Variants of a nanobody against an antibiotic biosynthesis monooxygenase

The target is an antibiotic biosynthesis monooxygenase from Actinomycetes.

Target sequence: MKIEKLCAVEQAALTVRPGTQPDFEVAVEKGIDILARADGFRWAHLLHGHEAPDTYVLLVGWDSVEHHTVGFAGSELFVEWRAQIAPFLAGAPTVAHYTPT

Starting nanobody, numbered sequentially along the chain: EVQLVESGGGLVQPGGSLTLSCAASGSNFSRYLLAWYRQAPGKKRELVAEIFSGGTAFYMDSVKGRFTISRDNAKNSVYLQMNSLRAEDTAVYYCAALLPWLWDPDYAHWGQGTLVTVSS

The predicted pose of the binder on its target:
């Protein structure tokens, strides 16, 4: 995983329905293909929680926070993304943004 | 402060129609996901319909083909056209607005609700 300076990092914390982890991970692979079509997308990495095996963190590199929150979130790609991911979720994800130091 | 105000609820006979309206004040919600939820007595609040800023809409299965959600971004408003109403549609209907990437209802703006009663 490479984190470039002068980018925005989206952190999405996700909890999935128990027993769906392998299918969720396949769905995220397809979801990353959707993300890759978005303007300003740089990279994405899915991390599986060690202490709580129903949990994941998706890290996404964007050119800016607004490429995620305005561009992607306001697009038909976001509709496709949510359709891929939402069926597996046990609850609402937690989303935050960071800047590498 | 941001406020959402629903209107258009009332008493209607089975098979009838009703249009709900929700107007937002204090902020521009053109980029928000807008939605209608409902809560029947003794039940959890449930998503009825939602509409993205670009106009793509989703509906719960039991209302598909009967309800239509629409939005007017210039008026900062969302509407729910309810046709072929049934007794089970009786509920308090709530307008909601949230940023699409914040999926958590705790970050949503909520109206106070409007009562729809469907009875003979």
């Amino acid at each position: 995983m490479k984190i470039e300076k002068l980018c925005a990092v989206e952190q999405a914390a996700l909890t999935v329905r128990p027993g769906t982890q392998p299918d969720f991970e396949v769905a995220v692979e397809k979801g990353i293909d959707i993300l890759a079509r978005a303007d300003g997308f740089r990279w994405a990495h899915l991390l599986h929680g060690h202490e709580a095996p129903d949990t994941y963190v998706l890290l996404v590199g964007w050119d800016s926070v607004e490429h995620h929150t305005v561009g992607f979130a306001g697009s038909e790609l976001f509709v496709e993304w949510r359709a891929q991911i939402a069926p597996f979720l046990a609850g609402a994800p937690t989303v935050a943004h960071y800047t590498p130091t | 402060e941001v406020q959402l105000v629903e209107s258009g609820g009332g008493l209607v006979q089975p098979g009838g129609s009703l249009t709900l309206s929700c107007a937002a004040s204090g902020s521009n919600f053109s980029r928000y996901l807008l939605a209608w939820y409902r809560q029947a007595p003794g039940k959890k609040r449930e998503l009825v319909a939602e509409i993205f800023s670009g106009g793509t809409a989703f509906y719960m299965d039991s209302v598909k083909g009967r309800f239509t959600i629409s939005r007017d971004n210039a008026k900062n408003s969302v509407y729910l056209q309810m046709n072929s109403l049934r007794a089970e549609d009786t509920a308090v209907y709530y307008c909601a607005a949230l940023l699409p990437w914040l999926w958590d209802p705790d970050y949503a703006h909520w109206g106070q609700g409007t009562l729809v009663t469907v009875s003979s």

All structures and binding outcomes described here are predicted rather than measured.

The first mutant carries F52L in the binder's CDR2 loop and is strongly disfavored by the calculation relative to the parent sequence, meaning the best design so far. F52 lies against F78, V79 and R82 on a target helix, and the mutant has no reliable modelled placement. Leucine is also hydrophobic, so the loss probably reflects the size and flat face of the missing ring.

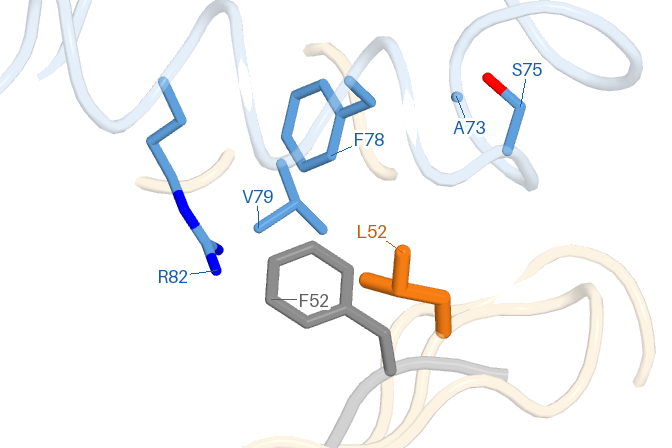
Binder edit F52L near target F78, V79 and R82, with the old side chain gray, the new one orange and target residues blue. These views use one predicted model apiece and draw its polar contacts as dashes; some don't hold up in repeat predictions, and the text doesn't count them.

With E50D, computed binding goes down sharply. Binder E50 forms a salt bridge with target R82. Aspartate keeps the charge but is one methylene shorter, which may make that pairing harder to arrange, although the mutant complex is too uncertain to show this.

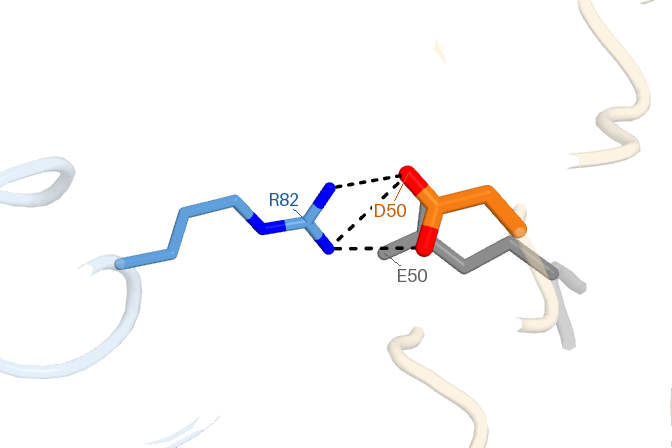
Binder edit E50D beside target R82.

T56I + F58D + W101Y is predicted to weaken binding greatly. In the parent sequence, T56 hydrogen-bonds to target E76, both T56 and F58 touch target V79, and W101 in CDR3 rests against target H68, T69, A73, V95 and H97. No dependable arrangement emerges for the mutant, and the loss cannot be assigned to any one edit.

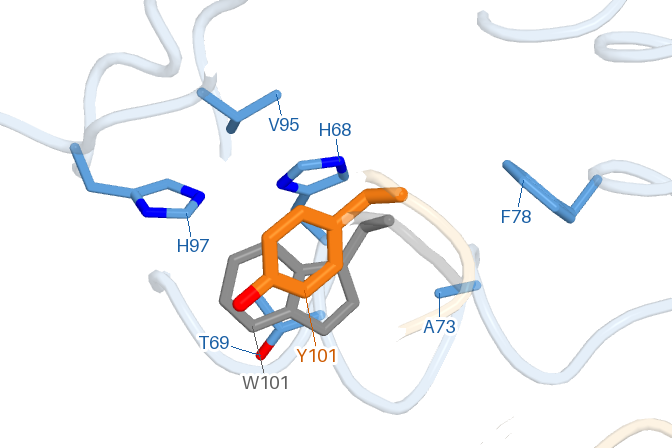
Binder edit W101Y among target H68, T69, A73, V95 and H97.

W101N is expected to hurt badly. The binder's tryptophan spans a target helix and the neighboring strand, and with asparagine the nanobody finds no convincing fit. A small polar amide probably cannot cover the surface that the indole ring buries.

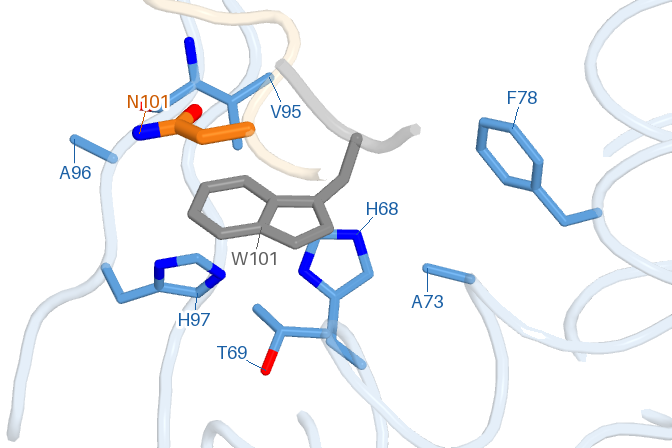
Binder edit W101N, laid onto the parent sequence's pose, near target H68, T69, A73, V95 and H97.

G54V is predicted to strengthen binding greatly. The CDR2 glycine makes no consistent contact, whereas valine reaches target S75 and E76, where a loop meets a helix. Binder P100 also gains contact with target A73. The branched side chain appears to fill unused space, and G54V enters the parent sequence.

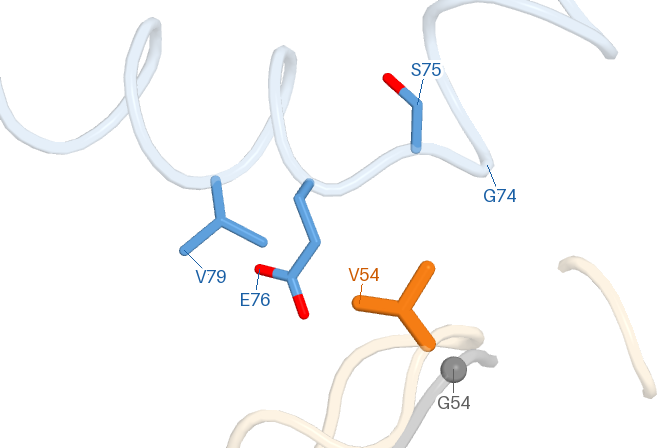
Binder edit G54V beside target G74, S75, E76 and V79.

The calculation favors the neighboring edit, S53P. Binder S53 only grazes target A73 and G74, while proline settles against G74. A glycine leaves the target backbone accessible to a compact ring, and proline may also steady CDR2 by restricting its backbone. The parent sequence now carries S53P + G54V.

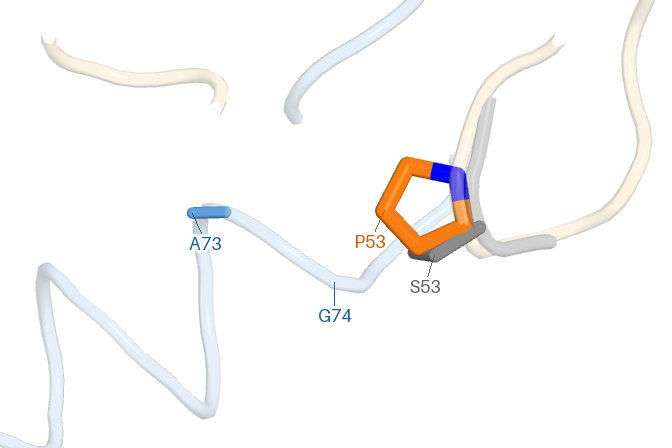
Binder edit S53P beside target A73 and G74.

Computed binding goes down with W101L. Leucine keeps the contacts with target H68, T69 and A73 and adds target F78, which binder W103 now touches too, but it loses V95 on the target strand. An aliphatic side chain of this size seems able to serve the helical side of the site without reaching across it.

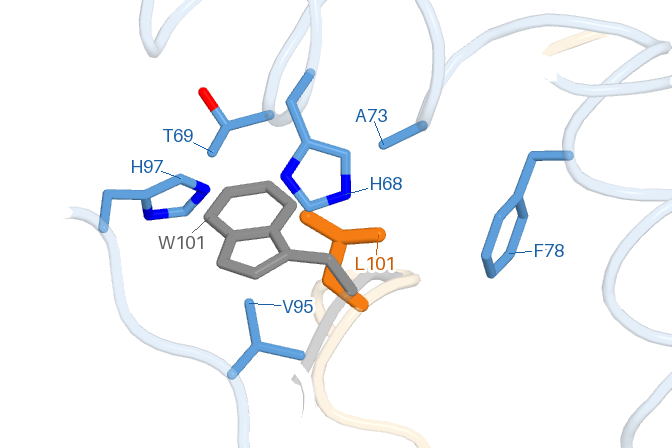
Binder edit W101L among target H68, T69, A73, F78 and V95.

D104S leaves computed binding about the same. Binder D104 leans on A92 in a target loop, which serine only brushes. Neither that contact nor the negative charge appears to contribute much, and the parent sequence keeps D104.

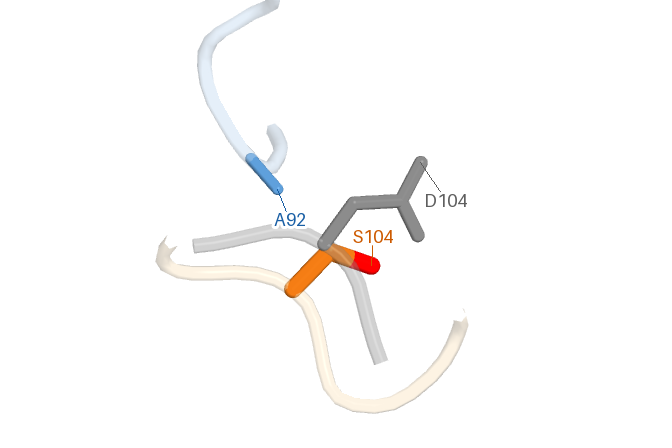
Binder edit D104S beside target A92.

P100I, in CDR3, is strongly disfavored by the calculation. Isoleucine touches target A73 and F78 just as proline does, but binder T56 loses its hydrogen bond to target E76 and binder W103 picks up target F78. These indirect changes suggest that proline's compact, constrained ring helps set how the loops meet the target.

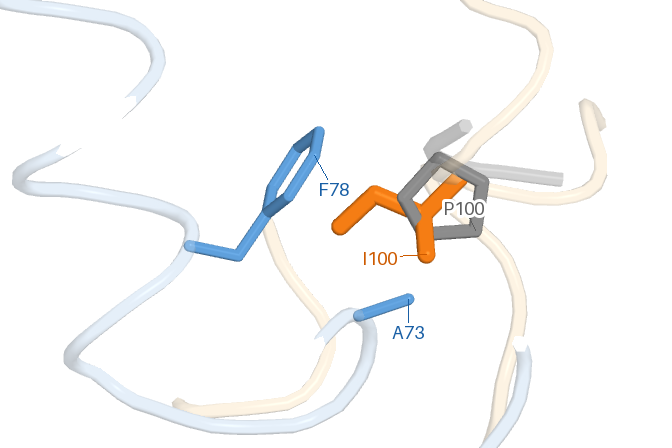
Binder edit P100I against target A73 and F78.

F58N + W101Y + Y107K is expected to help. Binder N58 gives up the phenylalanine's contact with target V79 and only skims R82. Binder Y101 holds target H68, T69 and A73 and meets the strand at H97 in place of V95. Binder position 107 has no lasting contact before or after. The contacts do not single out a cause, but they indicate that tyrosine can span helix and strand as tryptophan does. All three edits join the parent sequence.

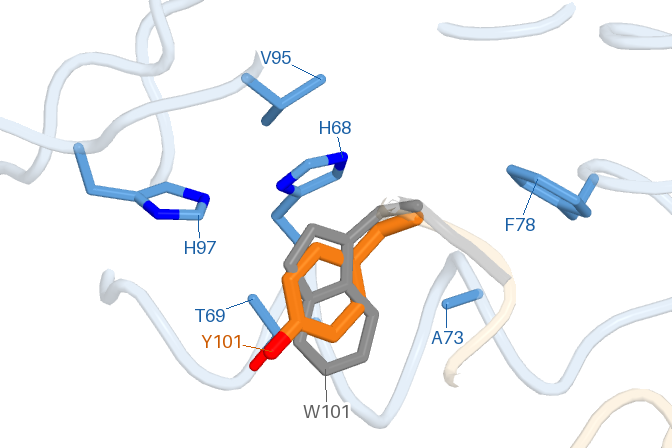
Binder edit W101Y with target H68, T69, A73, F78, V95 and H97.

T56I on its own is predicted to make little difference. Isoleucine cannot make threonine's hydrogen bond to target E76, but it lies against that residue and still touches target V79, so the added packing may offset the lost bond. The parent sequence retains T56.

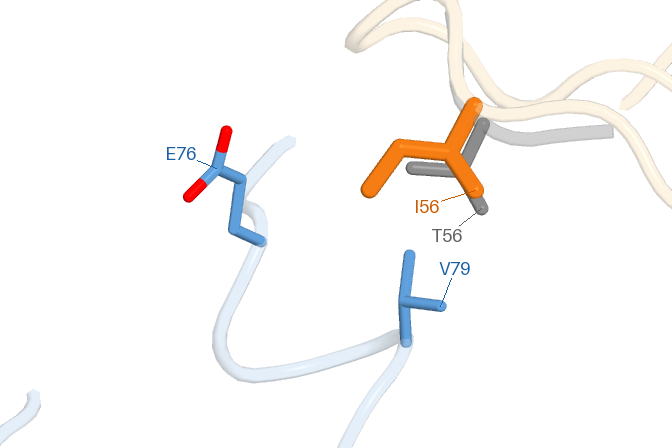
Binder edit T56I beside target E76 and V79.

Computed binding drops steeply with P100L. Leucine still meets target A73 and F78, yet binder P53 loses target G74 and binder Y101 loses target A73, while binder W103 again gains target F78. As with isoleucine, a larger side chain seems to preserve the local contacts at the expense of others nearby.

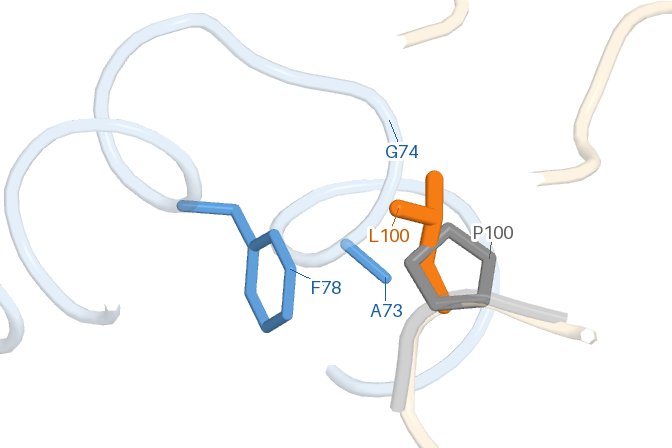
Binder edit P100L near target A73, G74 and F78.

L33G + E50D + F52L is predicted to weaken binding. Binder G33, in CDR1, loses a marginal contact with target R82, while binder D50 keeps the salt bridge to it. Binder L52 retains target F78 and R82 but not V79. Elsewhere, binder P53 and W103 part from target G74 and I85, respectively. The blame cannot be divided among the edits. E50D and F52L each left the starting design without a reliable placement, so the present parent sequence may be more tolerant of them.

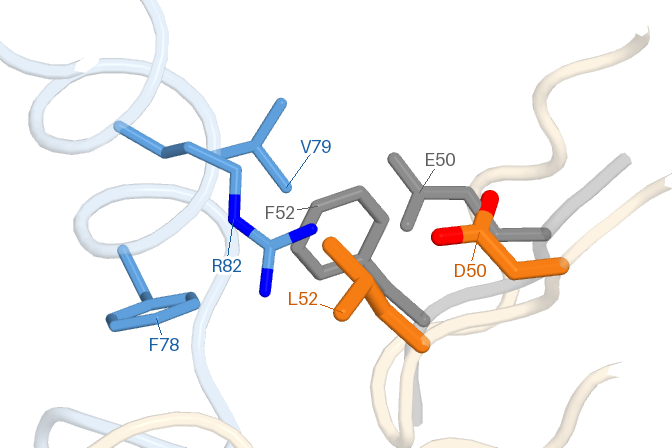
Binder edits F52L + E50D near target F78, V79 and R82.

The calculation strongly disfavors F52W. Tryptophan covers target F78, V79 and R82 as phenylalanine does, but binder E50 loses its salt bridge to R82 and binder T56 loses contact with V79. The larger ring probably crowds these neighbors. Taken with F52L, this suggests a site closely matched to phenylalanine.

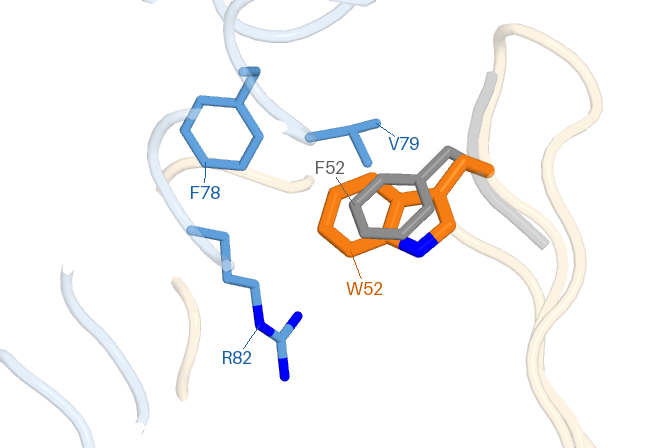
Binder edit F52W against target F78, V79 and R82.

P100M + Y101S + D104A is expected to hurt severely. In the parent sequence, P100 contacts target A73 and F78, Y101 bridges the target helix and strand, and D104 touches target A92. The mutant yields no trustworthy complex. Losing the proline and the aromatic ring is a plausible cause given the earlier mutants, though none of these edits is tested alone.

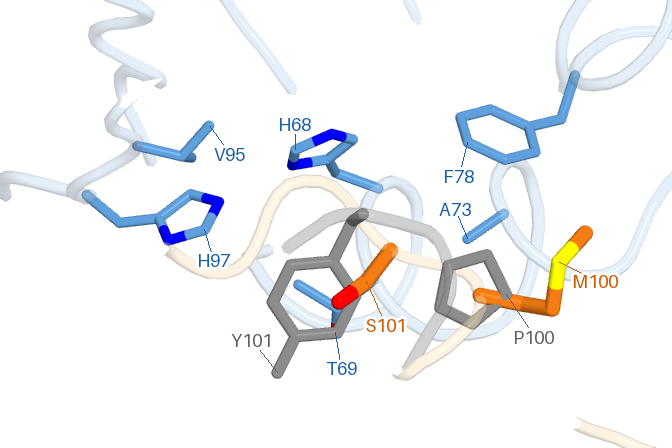
Binder edits Y101S + P100M near target H68, T69, A73, F78 and H97.

With N28L, computed binding is essentially unchanged. Neither asparagine nor leucine at this CDR1 position makes a stable contact with the target, so the added hydrophobic surface presumably has nothing to bury against. The parent sequence keeps N28.

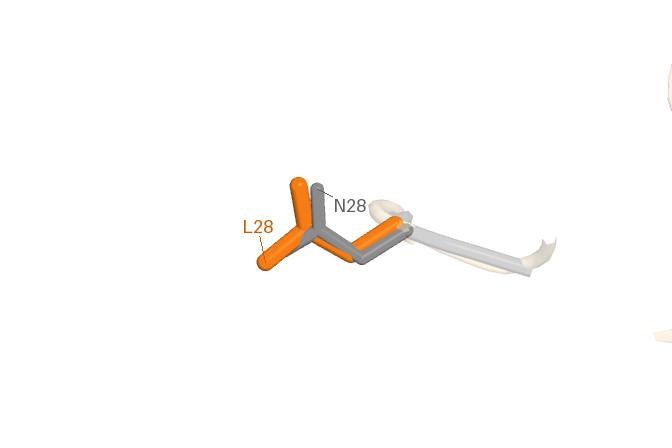
Binder edit N28L, with no target residue close enough to be drawn.

The best design overall carries S53P + G54V + F58N + W101Y + Y107K. The calculation strongly favors it over the starting nanobody, and its interface is predicted with confidence.

Final sequence: EVQLVESGGGLVQPGGSLTLSCAASGSNFSRYLLAWYRQAPGKKRELVAEIFPVGTANYMDSVKGRFTISRDNAKNSVYLQMNSLRAEDTAVYYCAALLPYLWDPDKAHWGQGTLVTVSS

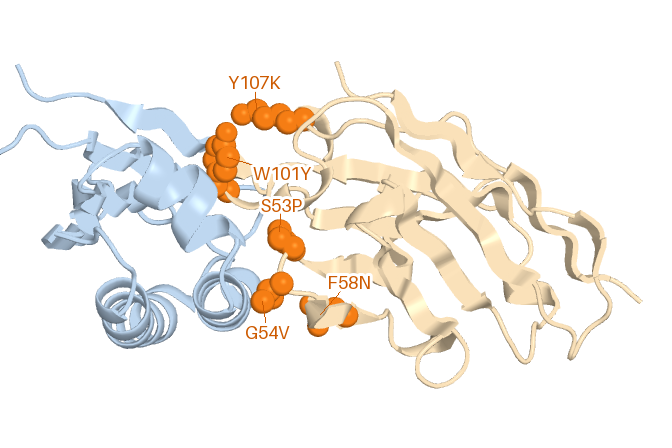
The whole final complex, with the target pale blue, the binder pale orange and the side chains that differ from the start as orange spheres.

The predictions favor a binder that grips the target's largely helical stretch from H68 to A86 with CDR2 and CDR3. In CDR2, they prefer glutamate at 50 to pair with target R82, phenylalanine at 52 against target F78, V79 and R82, proline at 53 over target G74, and valine at 54 beside target S75 and E76. In CDR3, they prefer proline at 100 against target A73 and F78, followed by tyrosine or tryptophan at 101 to reach from the helix to the strand. Binder W103 covers a broad patch of target W81, R82, I85, A86, L89 and P93, and binder R31 touches target V70, although no mutant tests either residue.

Binder positions 28, 56 and 104 tolerate the single edits tried, and the ring at 58 is dispensable in the combination carried forward. The predictions argue against shortening the acid at 50, using leucine or tryptophan at 52, replacing the proline at 100 with a bulkier hydrophobic residue, and placing a small polar or aliphatic side chain at 101. They favor added bulk where it appears to fill open space, and disfavor it where it costs neighboring residues their contacts.